Student: What surface does the binder cover on this target, a PIN family toxin component of a toxin-antitoxin system from Thermodesulfobacteriota?

The target sequence: MGKKELKVVLDTNVLVSALLFKGELSKLLSLLKQRKCILLFSEETLNEIIRVLHYPKFALTEKEIDYLLQSEILSYAKIVETVLKFNKEVCRDREEQKFLELAVSARADYIISGDKDLLDLKKINKIRILSPNEFLLLLNKTKCCRK

The starting 90-residue minibinder: PPLFSPSARRNLRGFVRDDRAAGETGRLPPPIRAAFYFKSFEMDVEEALEDGALSPEGLAAFREIARLYREFQRTGDARLAVRMGRIALQ

Tutor: It covers a hydrophobic patch where helices meet a strand, including target L46, L69, I73, L74 and I79, bordered by charged E43, D66, K78 and E81. The binder lays its second helix across it. All structures and outcomes here are computed predictions, not assay results.

Student: Would a mutant with S to E at position 7 and P to R at position 31 beat the starting design?

Tutor: Most likely, yes. Binder S7 only grazes target K78, and neither new residue makes a lasting contact. Elsewhere, binder R17 gains a salt bridge to target E43, while binder K39 loses a backbone hydrogen bond to target S75. Neither substitution can be credited alone, but both stay in our best design so far, the incumbent.

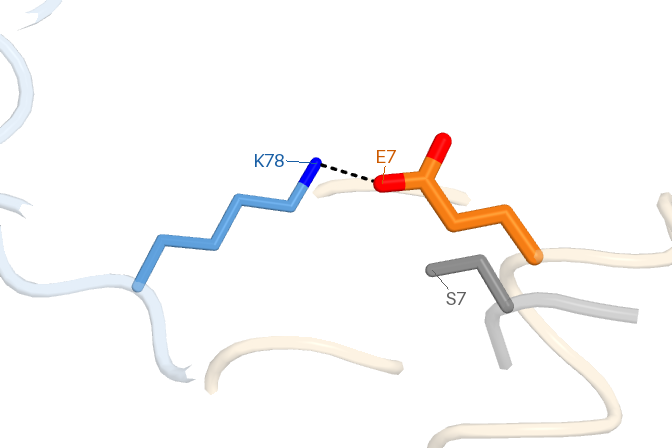
S to E at position 7 beside target K78, with the old side chain gray, the new one orange and target residues blue. Here and below, any dashes link polar atoms that lie close in one sampled model; some don't hold up in repeat predictions, and the text doesn't count them.

Student: Are R to F at position 27 and E to D at position 47 a gain or a loss?

Tutor: A large predicted loss. Binder loop position 27 makes no stable contact either way. Binder E47 forms a salt bridge with target K4 that the shorter aspartate lacks, and the binder shifts position. Lost reach may contribute.

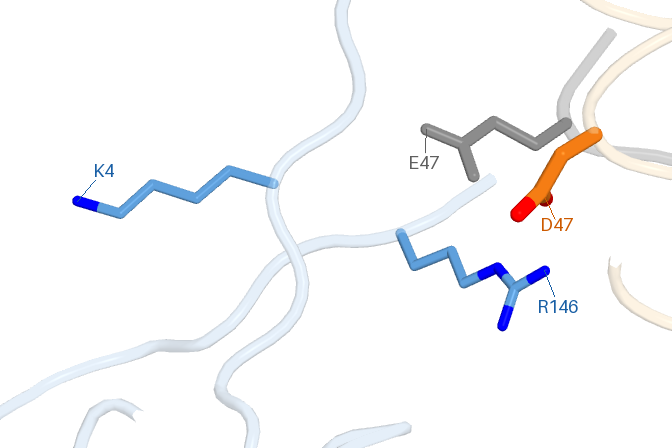
E to D at position 47, with target K4 and R146.

Student: Are I to H at position 32, A to M at position 35 and Y to H at position 37 deleterious?

Tutor: Yes, severely, by prediction, and the binder has no reliable placement. In the incumbent, I32 rests against target L69 and Q70, A35 against target L74, and Y37 against target I79 while hydrogen-bonding to target E43. Polar histidines may suit these hydrophobic neighbors poorly.

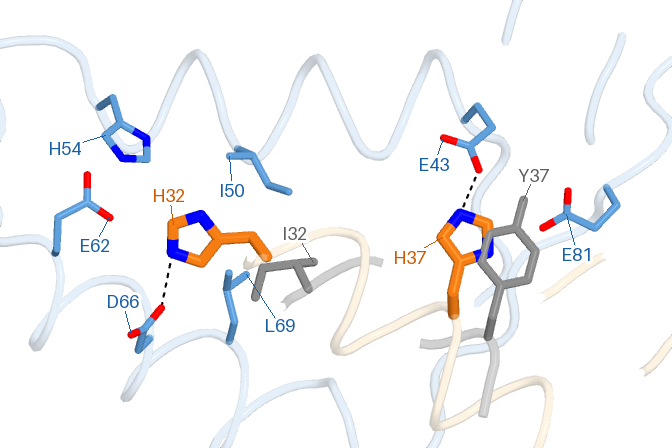
I to H at position 32 and Y to H at position 37, with target E43, I50, L69 and E81.

Student: Which way do Y to E at position 37 and K to Y at position 39 shift affinity?

Tutor: Likely far downward, with no dependable docked structure. Glutamate would put negative charge near target E43 and E81, and a rigid ring replaces the flexible lysine lying along target L74 and S75. Either could be responsible.

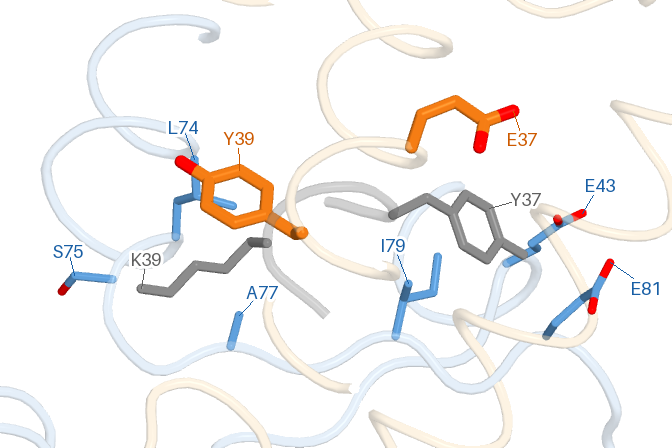
Y to E at position 37 and K to Y at position 39, overlaid on the earlier pose, with target E43, L74, S75 and E81.

Student: Should I worry about R to K at position 10 with F to M at position 36?

Tutor: Yes, predicted binding worsens greatly. Binder K10 actually adds a hydrogen bond to target T82. But binder F36 nestles among target F41, L46, L69, I73, L74, A77 and I79, and methionine keeps only L46, L74 and I79. Binder Y37 and K39 lose contacts too. I suspect an underfilled pocket.

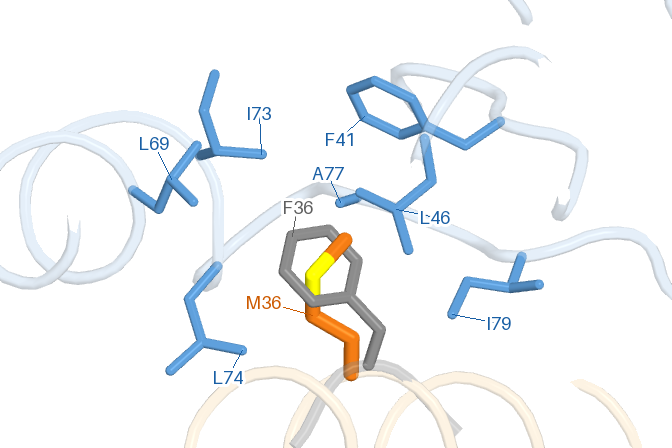
F to M at position 36, amid target F41, L46, L69, I73, L74 and I79.

Student: Would Y to I at position 37 alone beat the incumbent?

Tutor: Probably not; it should fall far short, with no trustworthy placement. Isoleucine is hydrophobic but cannot hydrogen-bond to target E43. Since this substitution stands alone, the tyrosine itself appears important, perhaps for combining a broad ring against target I79 with a far-reaching hydroxyl.

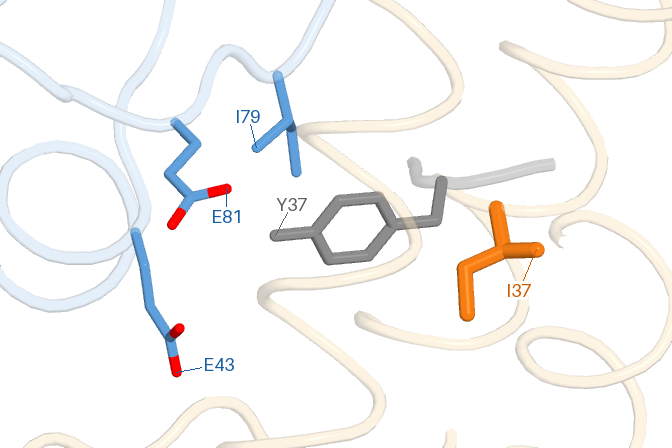
Y to I at position 37, with target E43, I79 and E81.

Student: Is D to Y at position 19 a gain or a loss?

Tutor: Seemingly a gain, so it joins the incumbent. Neither residue at this first-helix position holds onto the target, though binder R33 gains a salt bridge to target E43. Removing negative charge might help near an acidic surface, but that is inference.

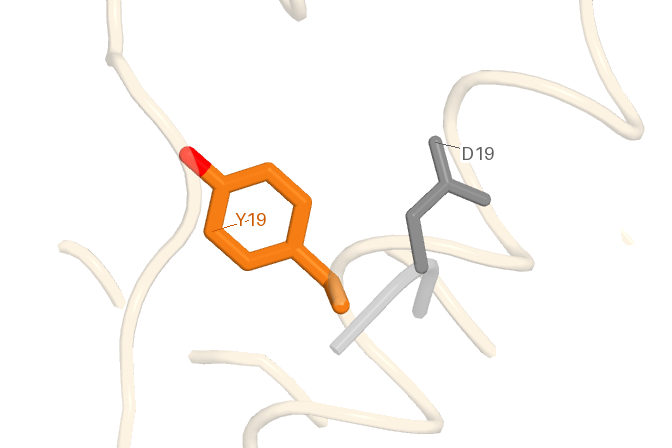
D to Y at position 19, the old binder overlaid on the new pose, with no target residue close enough to draw.

Student: Are I to L at position 32 and M to E at position 84 deleterious?

Tutor: No, they are predicted to be advantageous, and both carry forward. Binder L32 keeps isoleucine's contacts with target I50, L69 and Q70 and adds D66, while binder position 84 stays out of contact. Binder Y37 and R10 gain hydrogen bonds to target E81 and T82, respectively, although binder R10 and R33 lose salt bridges. Leucine's shape may fit better, but its effect isn't isolated.

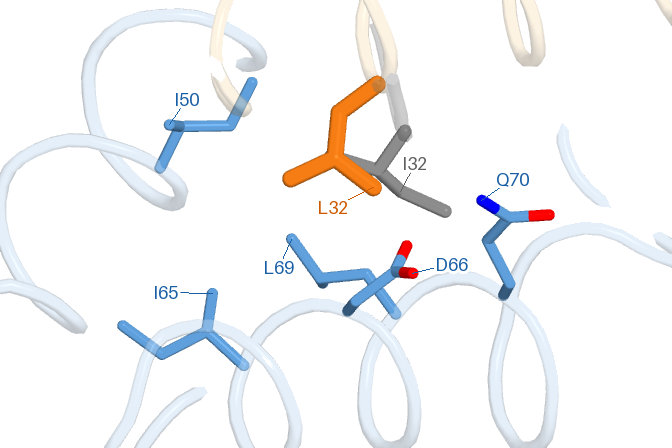
I to L at position 32, with target I50, I65, D66, L69 and Q70.

Student: Where does affinity go with Y to V at position 19, L to R at position 49 and A to D at position 66?

Tutor: Likely upward, and this mutant becomes the incumbent. None of these binder positions engages the target before or after, so contacts don't explain the gain. Evidently position 19 doesn't require tyrosine.

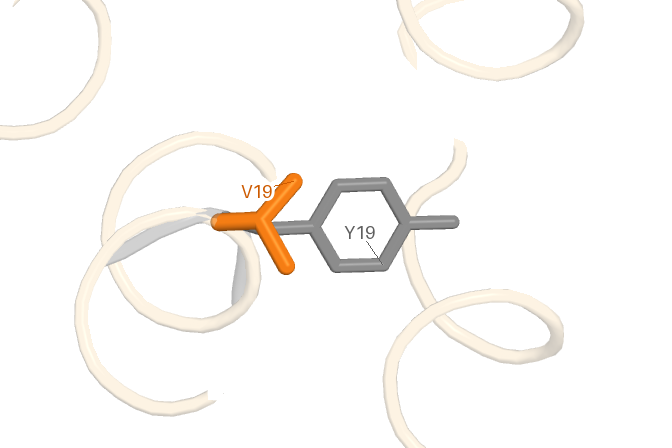
Y to V at position 19, with no target residue close enough to draw.

Student: Might F to S at position 36 and K to Q at position 39 wreck binding?

Tutor: Yes, modelled binding is far worse, and the binder's placement becomes uncertain. Small, polar serine would leave the phenylalanine's hydrophobic pocket largely empty. Replacing the lysine along target L74 and S75 may add to that.

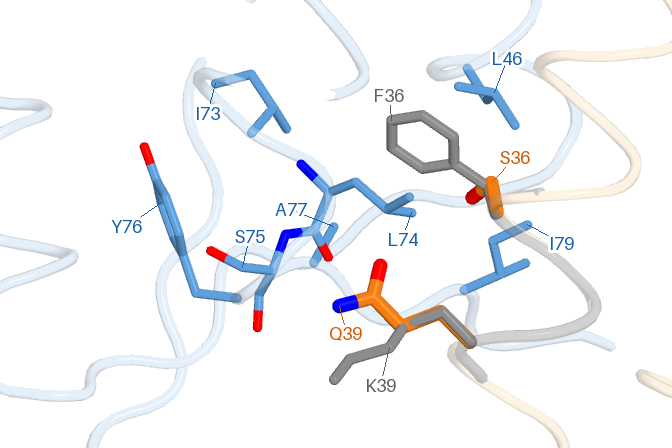
F to S at position 36 and K to Q at position 39, overlaid on the earlier pose, with target L46, I73, L74, S75 and I79.

Student: Would N to V at position 11 outdo the incumbent?

Tutor: Probably not; it should trail badly. Binder N11, in the first helix, hydrogen-bonds to the backbone of target I79. Valine's side chain cannot, and only brushes target I79 and E81. Binder R31 also loses a salt bridge to target D66, and binder F36 loses target F41, suggesting the asparagine helps seat the whole binder.

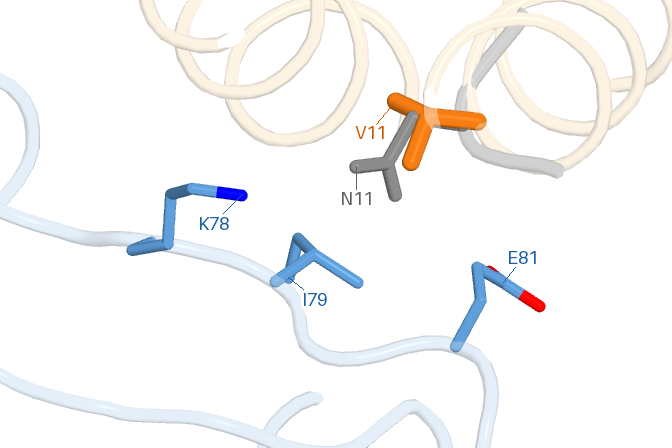
N to V at position 11, with target K78, I79 and E81.

Student: Is D to E at position 44 a gain or a loss?

Tutor: Seemingly a wash, so the incumbent stands. Both acids form a salt bridge with target K78, whose flexibility probably accommodates either length. Binder S40 loses some packing against target I79 without evident cost.

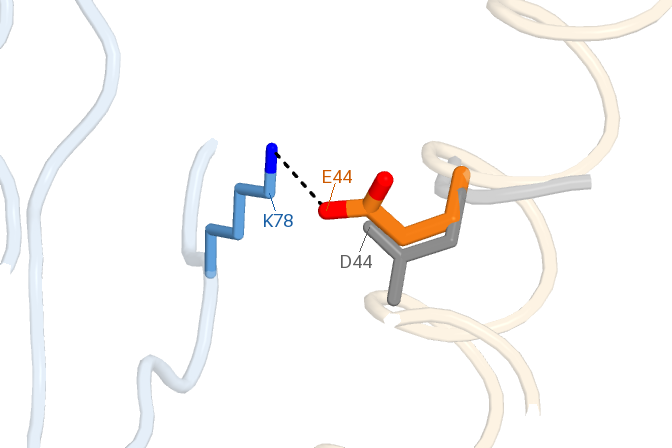
D to E at position 44, with target K78.

Student: Are P to H at position 29 and F to D at position 36 deleterious?

Tutor: Yes, strongly so in the prediction, which finds no convincing placement. The mutant replaces a proline touching target I50 and would bury a charge in the phenylalanine's pocket, which is usually costly.

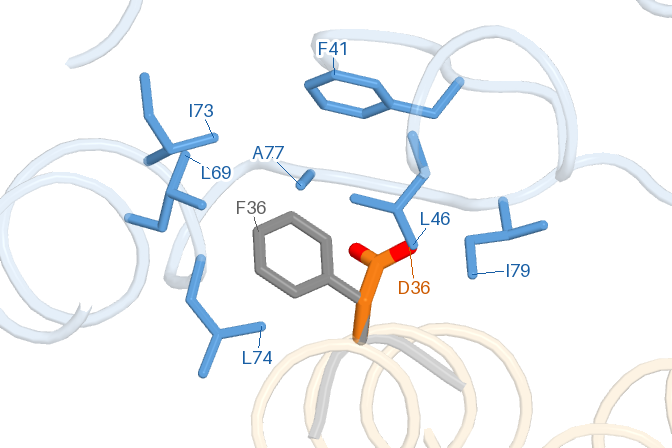
F to D at position 36, overlaid on the earlier pose, with target F41, L46, L69, I73 and I79.

Student: How does affinity move with R to A at position 31, E to R at position 71 and I to R at position 87?

Tutor: Likely neither way, so none is kept. Alanine gives up binder R31's salt bridge to target D66, and the other positions make no contact either way. That bridge looks dispensable, unless the new arginines compensate.

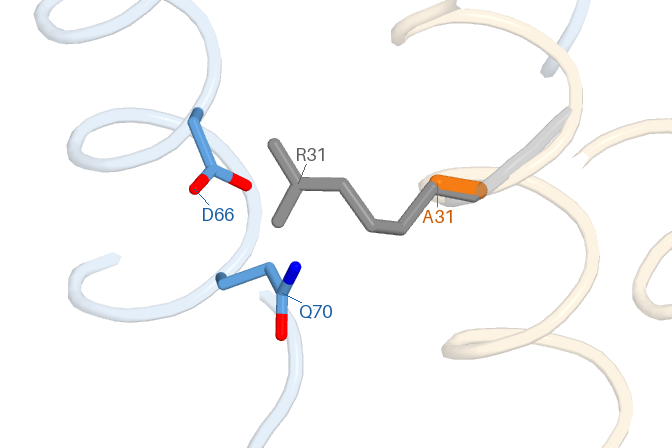
R to A at position 31, with target D66 and Q70.

Student: Should R to K at position 10 with R to Q at position 33 worry me?

Tutor: Yes, expected binding drops sharply. Binder K10 preserves the contacts with target E81 and T82. Binder Q33 keeps the hydrogen bond to target N47 but loses arginine's packing against target L46, and binder F36 loses target F41. Arginine's length and charge may matter at 33, though K10 appears in both this and an earlier poor mutant.

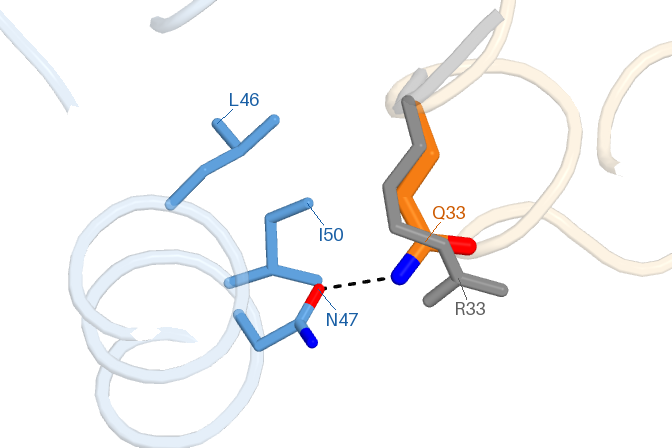
R to Q at position 33, with target L46, N47 and I50.

Student: Would A to L at position 35 beat the incumbent?

Tutor: Probably not; they should be even, so alanine stays. Leucine presses against target Q70 and L74, which alanine merely skims. However, binder L32 trades target Q70 for D66, and binder F36 loses target F41, perhaps cancelling the benefit.

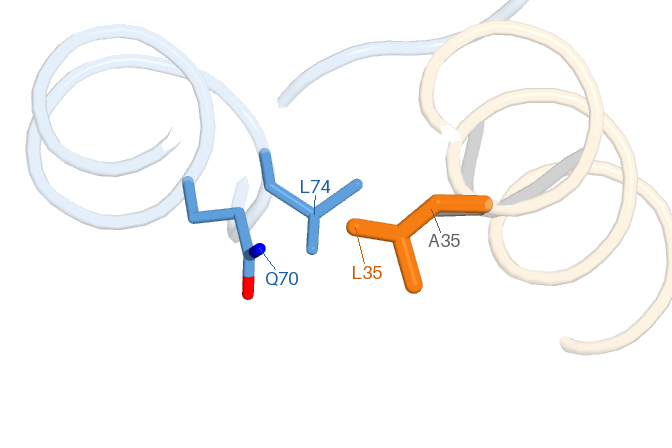
A to L at position 35, with target Q70 and L74.

Student: Are A to L at position 53, A to R at position 60 and L to P at position 80 a gain or a loss?

Tutor: Seemingly neither, and the incumbent stays. These positions, in a binder loop and the third and fourth helices, make no lasting target contact before or after. Proline can still disrupt a helix, so the tie says little about stability.

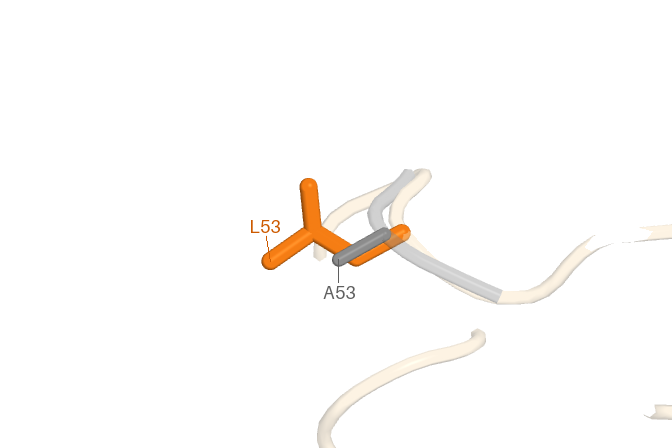
A to L at position 53, with no target residue close enough to draw.

Student: Are R to L at position 33, Y to H at position 37 and K to F at position 39 deleterious?

Tutor: Yes, the predicted loss is large, with no reliable docking. The mutant replaces the binder's hydrogen-bond partners for target N47, E43 and E81, plus the lysine along target L74 and S75. Blame can't be divided, though the result fits the other replacements of binder Y37.

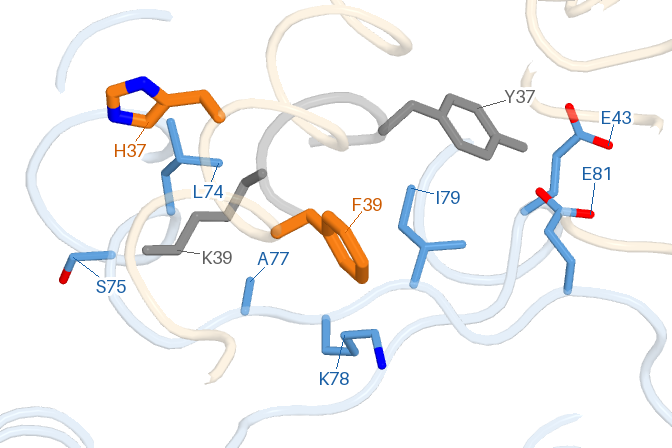
Y to H at position 37 and K to F at position 39, overlaid on the earlier pose, with target E43, L74, S75, I79 and E81.

Student: Which design is best overall?

Tutor: The one carrying E7, V19, R31, L32, R49, D66 and E84. Its predicted binding is far better than the starting design's, and its interface is confidently modelled.

Its sequence: PPLFSPEARRNLRGFVRDVRAAGETGRLPPRLRAAFYFKSFEMDVEEAREDGALSPEGLAAFREIDRLYREFQRTGDARLAVREGRIALQ

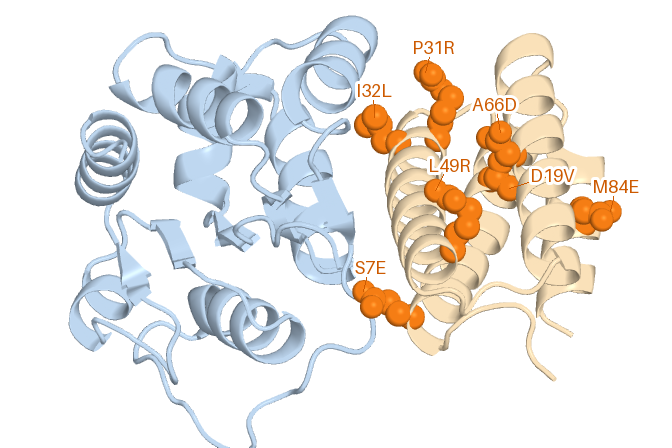
The final complex, target pale blue and binder pale orange, with side chains that differ from the start as orange spheres.

Student: What does this target want from a binder?

Tutor: The predictions favor phenylalanine at binder position 36 filling the hydrophobic pocket, with leucine at 32 beside target I50 and L69. The clearest evidence supports tyrosine at 37, bonding to target E43 and E81, and asparagine at 11, bonding to the target's backbone. Either acid at 44 suits target K78. They also favor keeping binder R10, R33, K39 and E47, though those were only changed alongside other positions.

They disfavor smaller or polar residues at 36, and purely hydrophobic replacements at 11 or 37. Extra bulk at 35 brings no predicted benefit, so a new contact is best judged by what happens to its neighbors.